# Fitting a minibinder to 7-cyano-7-deazaguanine synthase

This site on 7-cyano-7-deazaguanine synthase from Desulforudis audaxviator mixes aromatic and aliphatic side chains with charged ones. A binder, here a helical protein of 67 residues, has to cover the oily surface while accommodating charges that are costly to take out of water. Every structure and every gain, loss or tie below is calculated, not measured.

Target sequence: MKGIVLLSGGLDSAVCLAFGVRSLEVALCLTADYGQLAAGREIAAAAALSAHYGIRHQVVELPFLREIDCSALTGRLGLPEPEEMELDDPVRSAETARQVWVPNRNGLLVNVAACYAEALGCERIIAGFNREEAQHFPDNSPQFLDAVNHSLAYSTLSGIRVISYTQQLDKAEIVALGQRLGLPWSLVWSCYRGGDEACGVCESCRRLERAKRSAGGVRV

Starting binder: MVYSSAEFIELMAEGLARLDAERTRELIAEYERALAAARERGEEGDIPDDIRFLKLFLRVIERELAQ

Predicted structure:
């Protein structure tokens, strides 16, 4: 069984890579540059993670998403800075989710990965969808995963399928799994801002810090 | 009855690779028995977390088998 990992360098995709290398042959780690603020850091983190596991890494550029000017992640709007208490508020969480939403991103990424997967003789695409994000991002949901797999039955001759090892996990569970896998935490980059250090105030940083406390003080 | 952390990860990865729900349920049952014994000693270790991971991965296996 061979697979491709959609590797953003963030926590979820890094844990999926660390688990995937024990479950199947990972032939390629694939990172998208769609003009996100953190692109440089994400690519560097993904390259370092891929090298750590001895896997070929490739970047695909999707500049048209930035040209659409549709998301705080690409600089259209300022990034939200929620307080931790707001992370579970349905109204505030929905508002911040809309601000960082990139239209059809996971649909696009899965289909791009399917091109590489079929050409490389892979049967699987590994994505870092998780339960916590699925609450606000429908392109992380189990329904999305099922729908995209139905589509791939027609759009690929070899019957490529997307799987997410983290689909049923929240962030704290993903951190705990990463610890059990011996994940090299220093190689992970989750911050949306892409500066010299994680900003500590974007939604991604807030969710990661909360998850680390919930997982019993895992140090990264 | 419980496995080392490295062995546990390998067993979980093998169960997923083979979509082996029966073996995964057997591991859950083994770990639940080990938990009862460990609680009598006041020393649970990682057993509760291991059971949770096995149960969550069983859901992934069952979803794949249903397709």
């Amino acid at each position: 069984m061979k697979g491709i990992v959609l590797l953003s360098g963030g926590l979820d995709s890094a844990v999926c890579l660390a688990f995937g290398v024990r479950s199947l042959e990972v032939a390629l780690c694939l990172t998208a540059d769609y003009g996100q603020l953190a692109a440089g850091r994400e690519i560097a983190a993904a390259a370092a993670l891929s090298a750590h596991y001895g896997i070929r890494h490739q970047v695909v550029e999707l500049p048209f998403l930035r040209e659409i000017d549709c998301s705080a992640l690409t600089g259209r709007l300022g990034l939200p800075e929620p307080e931790e208490m707001e992370l579970d508020d349905p109204v505030r969480s929905a508002e911040t989710a809309r601000q960082v939403w990139v239209p059809n991103r996971n649909g696009l990424l899965v289909n791009v990965a399917a091109c590489y997967a079929e050409a490389l003789g892979c049967e699987r695409i590994i994505a870092g969808f998780n339960r916590e994000e699925a609450q606000h991002f429908p392109d992380n949901s189990p329904q999305f995963l099922d729908a995209v797999n139905h589509s791939l039955a027609y759009s690929t001759l070899s019957g490529i399928r997307v799987i997410s090892y983290t689909q049923q996990l929240d962030k704290a569970e993903i951190v705990a799994l990463g610890q059990r896998l011996g994940l090299p935490w220093s190689l992970v980059w989750s911050c949306y801002r892409g500066g010299d250090e994680a900003c500590g105030v974007c939604e991604s940083c807030r969710r990661l810090e909360r998850a680390k406390r919930s997982a019993g003080g895992v140090r990264v | 009855m419980v496995y080392s952390s490295a062995e546990f990860i390998e067993l979980m990865a093998e169960g997923l690779a083979r979509l082996d729900a029966e073996r995964t349920r057997e591991l859950i049952a083994e770990y639940e028995r080990a938990l009862a014994a460990a609680r009598e000693r006041g020393e649970e270790g990682d057993i509760p977390d291991d059971i949770r991971f096995l149960k969550l991965f069983l859901r992934v296996i069952e979803r794949e088998l249903a397709q």

Each step mutates the running best, initially the starting binder, and is compared with it.

## R59W

Q: Binder Arg59, in helix 3, only grazes target Gln168. What happens with tryptophan here?

A: The variant is predicted to bind more tightly, so R59W is kept. Trp59 rests against target Gln167 and Gln168, probably because its broad ring offers this loop more surface.

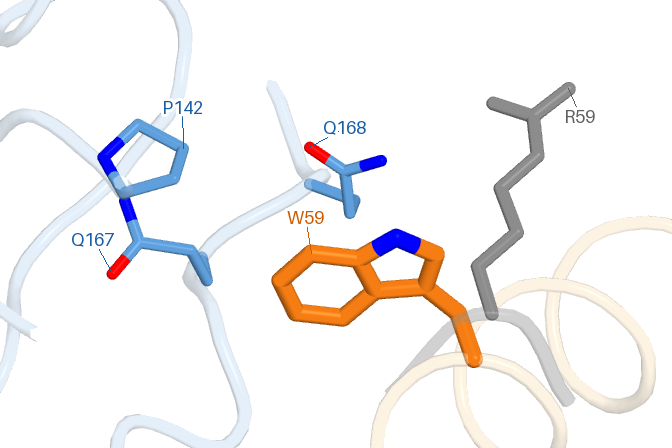
R59W beside target Pro142, Gln167 and Gln168, with the old side chain gray, the new one orange and target residues blue. In every panel, a dashed line is a polar contact in that particular model; the description keeps to bonds found in a majority of the models.

## R52W and F53M

Q: Binder Arg52 forms a salt bridge with target Glu173 but lies near the target's like-charged Arg131. Binder Phe53 contacts target Leu169, Ala176 and Leu177. How do tryptophan and methionine, respectively, compare?

A: Predicted binding is far weaker, and both are dropped. Trp52 meets target Leu169, Glu173 and Ala176, while Met53 meets Ala176, Leu177 and Arg180. Losing the salt bridge, the phenyl ring or both could be responsible.

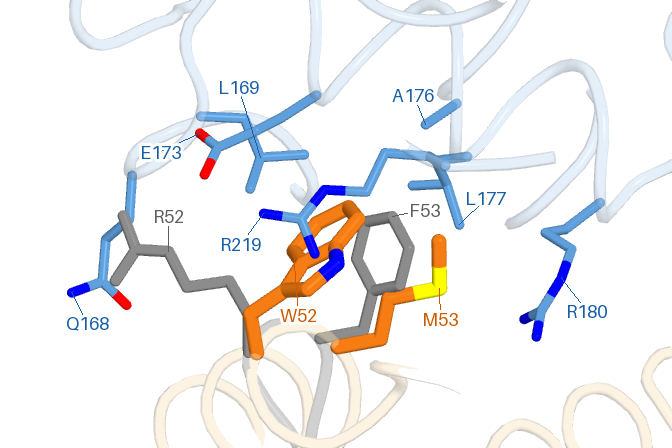
R52W and F53M among target Leu169, Glu173, Ala176, Leu177 and Arg180.

## A13L

Q: In helix 1, binder Ala13 sits against target Phe19, Arg22 and Ser23, with a backbone hydrogen bond to Ser23. What does leucine do?

A: This design is predicted to bind much more weakly, so alanine stays. Leu13 has the same neighbors, but the hydrogen bond disappears, as do binder Met12's contact with target Phe19 and binder Glu64's salt bridge to target Arg161. The added bulk may prevent close seating.

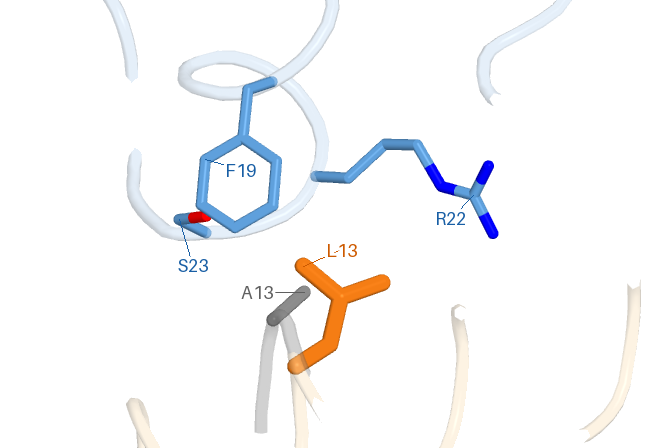
A13L facing target Phe19, Arg22 and Ser23.

## L16E

Q: Binder Leu16, one turn along helix 1, touches target Phe19 and Tyr165. How does glutamate fare?

A: Far weaker binding is predicted, and the mutation is discarded. The binder can no longer be placed reliably, plausibly because burying a carboxylate against aromatic rings is costly.

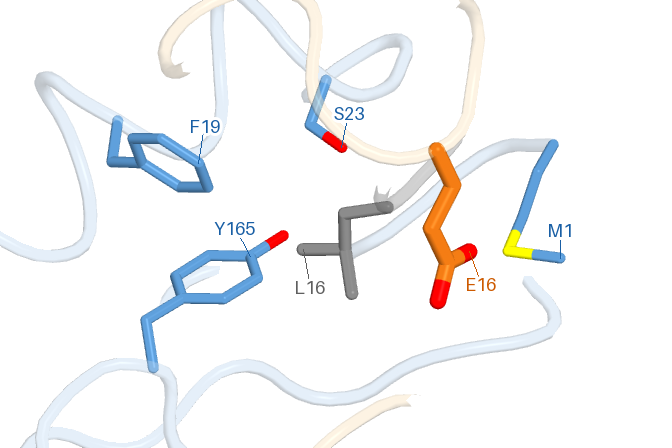
L16E overlaid on the earlier pose, near target Phe19, Ser23 and Tyr165.

## L16A and D49E

Q: Binder Leu16 contacts those same two rings, while Asp49 in helix 3 brushes target Arg180. What if they become alanine and glutamate, respectively?

A: The double mutant is predicted to bind more tightly and becomes the running best. Ala16 still touches target Phe19, and Glu49 forms salt bridges with target Arg180 and Arg219. Binder Ser5 gains a hydrogen bond to Arg180, although Ala13 lets go of target Ser23. Glutamate's longer reach may help, but neither mutation can be credited alone.

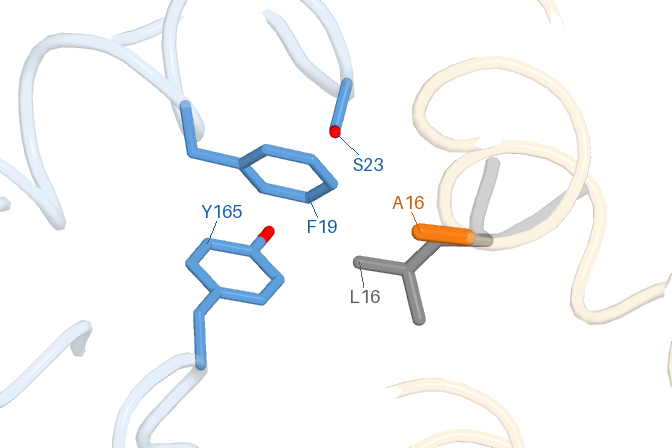
L16A beside target Phe19, Ser23 and Tyr165.

## I9V and E49H

Q: Binder Ile9, in helix 1, nestles against target Arg22, Arg180 and Leu181, and Glu49 pairs with target Arg180 and Arg219. What follows from valine at 9 and histidine at 49?

A: The model has this variant binding more weakly, so neither is kept. Val9 retains isoleucine's partners, but His49 makes no lasting contact, and binder Ser5 loses its hydrogen bond. The missing salt bridges are a likely cause, though the smaller valine may contribute.

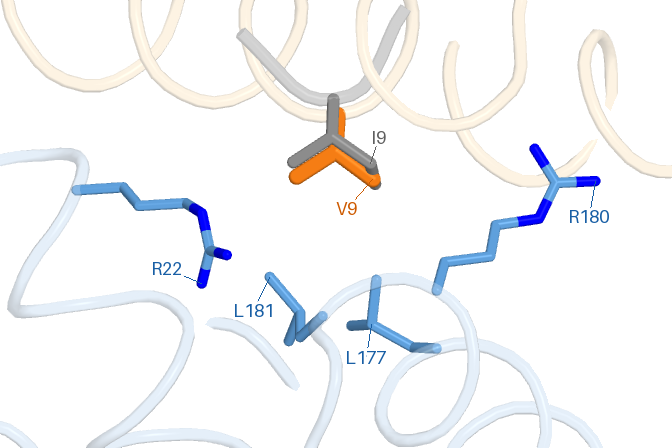
I9V among target Arg22, Leu177, Arg180 and Leu181.

## I9D

Q: Binder Ile9 touches target Leu181 and the positively charged Arg22 and Arg180. Does aspartate suit these surroundings?

A: It is predicted to bind far more weakly and is set aside. No dependable bound arrangement emerges, which suggests that this spot needs nonpolar packing despite the nearby charges.

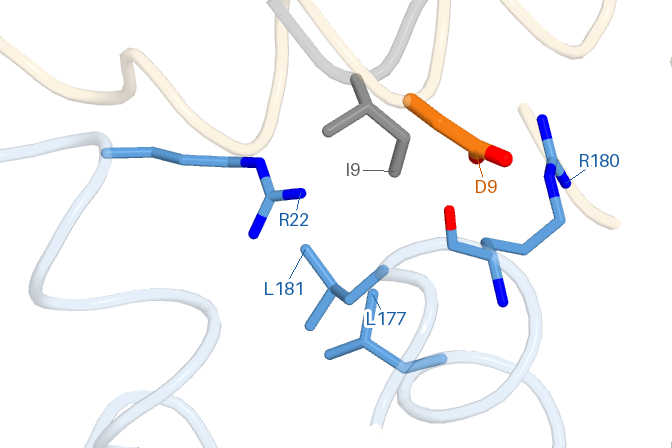
I9D overlaid on the earlier pose, with target Arg22, Arg180 and Leu181.

## I9F

Q: What if phenylalanine replaces binder Ile9 against target Arg22, Arg180 and Leu181?

A: Computed binding is much weaker, and Ile9 remains. The ring contacts target Leu177, Arg180 and Leu181 but leaves Arg22. Binder Phe53 loses target Glu173, even as binder Asp46 gains a salt bridge to Arg180. The ring may be too bulky to fit without disturbing its neighbors.

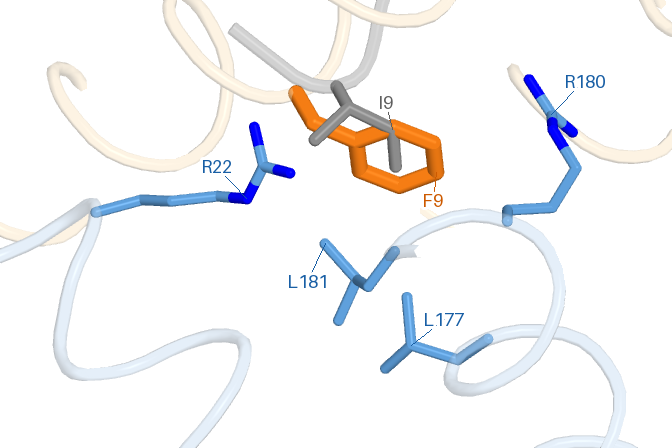
I9F against target Arg22, Leu177, Arg180 and Leu181.

## I9L

Q: How does leucine, an isomer of binder Ile9, behave among the same target residues?

A: Predicted binding is about the same, so the running best stands. Leu9 preserves the contacts with target Arg22, Arg180 and Leu181, consistent with a preference for aliphatic side chains of this size.

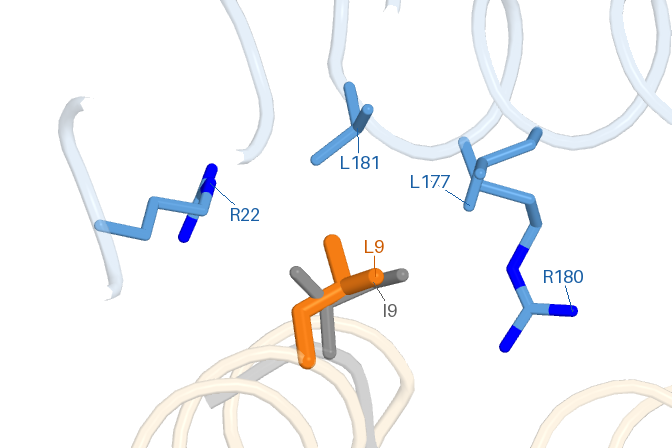
I9L next to target Arg22, Arg180 and Leu181.

## D46T

Q: Binder Asp46, in helix 3, has no persistent target contact. Does threonine make a difference?

A: Hardly any is predicted, and D46T is not carried forward. Thr46 only skims target Arg180, probably too lightly to matter.

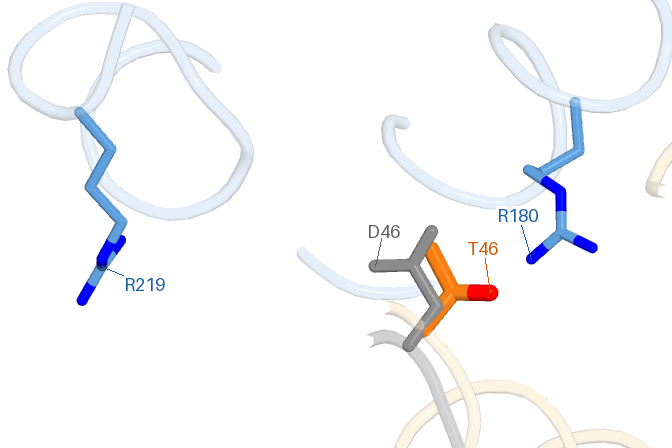
D46T near target Arg180 and Arg219.

## R63W

Q: Binder Arg63, late in helix 3, makes a salt bridge with target Asp146 and a hydrogen bond to the backbone of target Pro142. What does tryptophan change?

A: The design is predicted to bind more tightly, and R63W joins the running best. Trp63 lies against target Leu145, Asp146 and Ile163 and hydrogen-bonds to Asp146. Binder Gln67 gains a hydrogen bond to target Asn149, while Glu64 loses its bridge to target Arg161. The indole probably suits this patch by covering nonpolar surface while still donating a hydrogen bond.

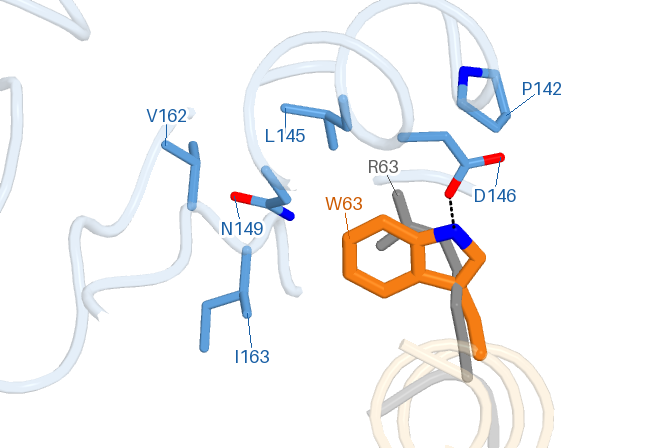
R63W with target Pro142, Leu145, Asp146 and Ile163.

## F8L

Q: Binder Phe8, in helix 1, makes glancing contact with target Arg180. How does leucine compare?

A: Modelled binding is essentially unchanged, so Phe8 stays. Leu8 is just as peripheral, which may explain the tie. Binder Ala13 and Ala17 gain backbone hydrogen bonds to target Ser23 without evident benefit.

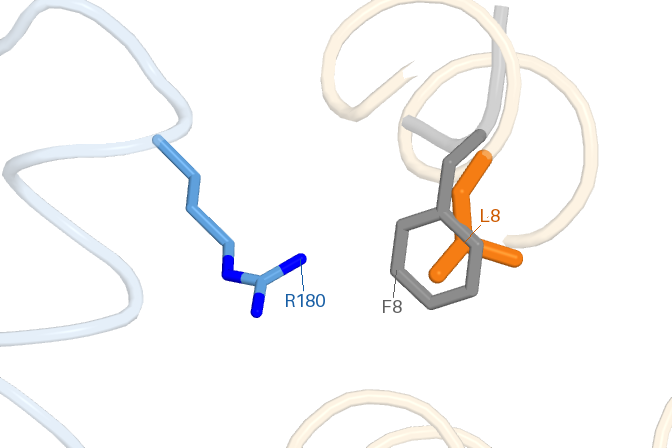
F8L beside target Arg180.

## D46W

Q: In the current running best, binder Asp46 just reaches target Arg180. What comes of tryptophan here?

A: It is predicted to bind about as tightly and is not adopted. Trp46 covers target Gly217, Val218 and Arg219, and binder Asp50 gains a salt bridge to Arg219, while Trp63 loses packing against target Asp146. The contacts do not explain why the added surface brings no gain.

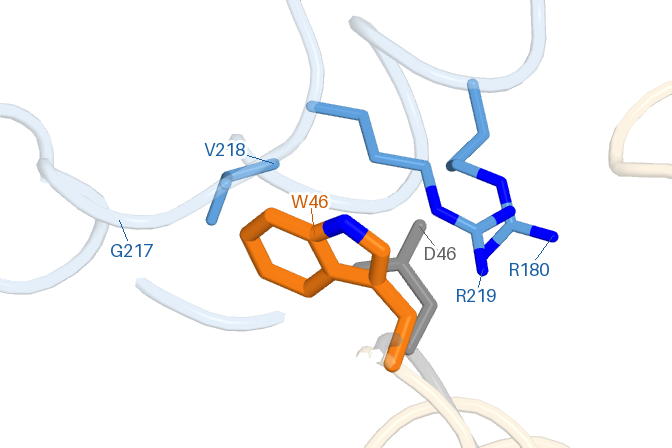
D46W with target Arg180, Gly217, Val218 and Arg219.

## F8W

Q: Binder Phe8 scarcely meets target Arg180. What does the larger ring of tryptophan do?

A: Much weaker binding is predicted, and the mutation is dropped. Trp8 presses on Arg180, and the binder shifts. Its Ser5 loses the hydrogen bond to Arg180, and its Ala13 leaves target Phe19 and Ser23. New contacts elsewhere apparently cannot make up for unseating helix 1.

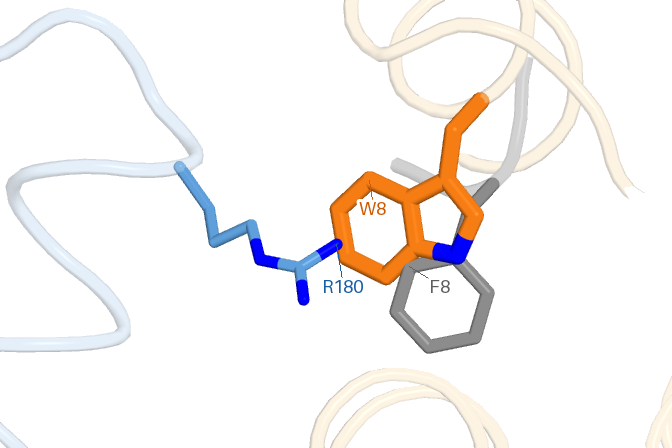
F8W next to target Arg180.

## F57D

Q: Binder Phe57, in helix 3, contacts target Phe19, Tyr165 and Leu177. What is the effect of aspartate?

A: The variant is predicted to bind far more weakly, so Phe57 is retained. The binder's placement becomes uncertain, probably because a charge replaces a ring within a hydrophobic cluster.

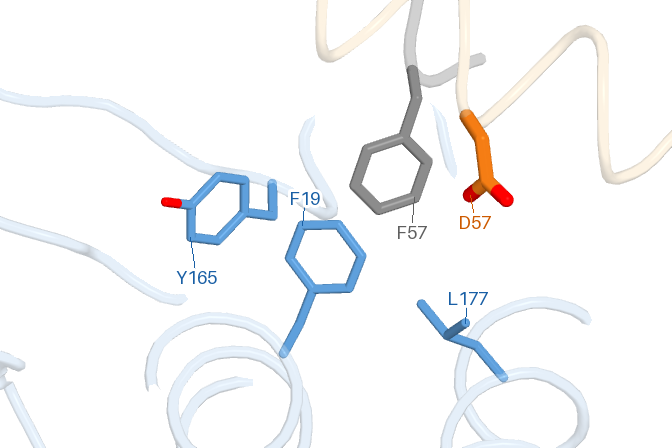
F57D overlaid on the earlier pose, among target Phe19, Tyr165 and Leu177.

## M12V and E49D

Q: Binder Met12, in helix 1, leans on target Phe19, and Glu49 pairs with target Arg180. What if they shorten to valine and aspartate, respectively?

A: The pair is expected to bind more weakly and is left behind. Val12 still touches Phe19, but Asp49 has no stable partner, and binder Ile9 loses target Leu181. The shorter acid may fall short of Arg180, though valine could share the blame.

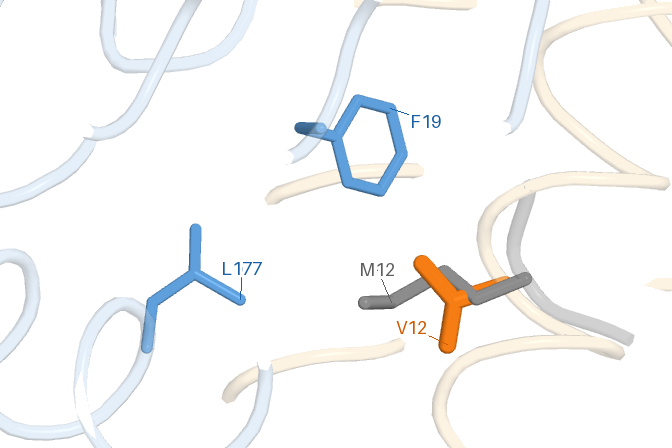
M12V near target Phe19 and Leu177.

## M12F

Q: How does phenylalanine do in place of binder Met12, against target Phe19?

A: Predicted binding weakens sharply, and methionine stays. Phe12 keeps the Phe19 contact, but packing is lost between binder Ala13 and target Ser23, and between binder Trp63 and target Asp146. A rigid ring may fit less readily, although these modest changes do not fully explain the drop.

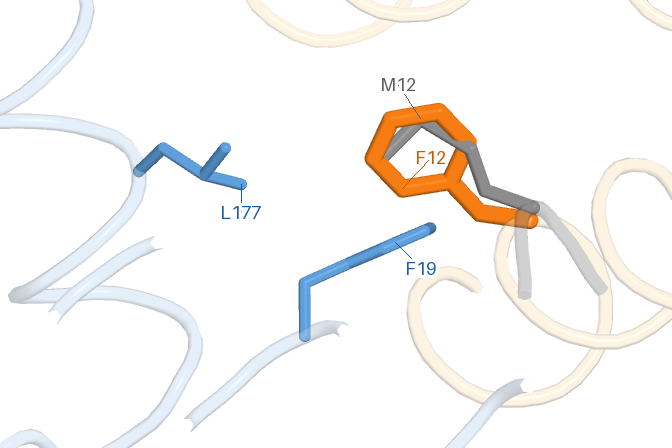
M12F beside target Phe19 and Leu177.

## L56A

Q: Binder Leu56, in helix 3, lies against target Gln168 and Leu169. What happens with alanine?

A: This variant is predicted to bind more tightly, and L56A is kept. Ala56 touches only Leu169, but binder Val60 now reaches target Tyr165, and binder Ala13 and Ala17 gain backbone hydrogen bonds to target Ser23. Less bulk may let both helices settle closer.

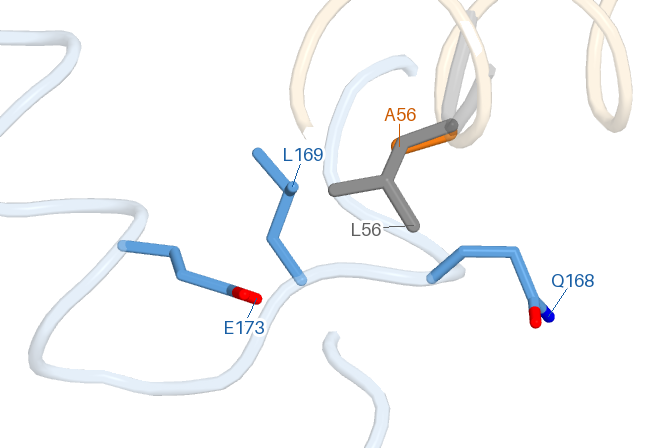
L56A with target Gln168, Leu169 and Glu173.

## What this target wants from a binder

The best design carries L16A, D49E, L56A, R59W and R63W. It is predicted to bind far more tightly than the start, through a confidently modelled interface.

Final binder: MVYSSAEFIELMAEGAARLDAERTRELIAEYERALAAARERGEEGDIPEDIRFLKAFLWVIEWELAQ

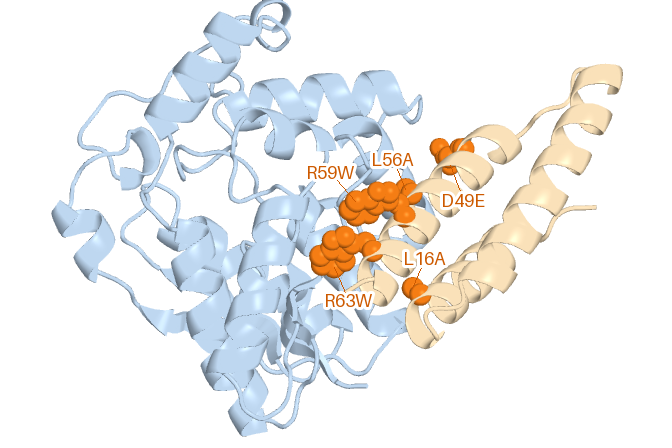
The final complex, with the target pale blue, the binder pale orange and side chains that differ from the start as orange spheres.

The predictions favor a nonpolar center covering target Phe19, Tyr165, Leu177 and Leu181. The binder supplies it with isoleucine or leucine at 9, methionine at 12 and phenylalanine at 53 and 57. Alanine is favored at 13 and 56 and is accommodated at 16, although the evidence for Ala16 and Phe53 comes from paired mutations.

Around that center, the predictions favor binder Trp59 on the target's Gln167–Gln168 loop and Trp63 beside target Leu145, Asp146 and Ile163. The best design also matches charges, pairing its Glu49 and Asp50 with target Arg180 and its Arg52 with target Glu173, though no step isolates these bridges. Binder position 46 appears indifferent to the replacements tried.

The changes to avoid, by these predictions, are acidic side chains at binder positions 9, 16 and 57, and extra bulk along helix 1 at 8, 9, 12 and 13.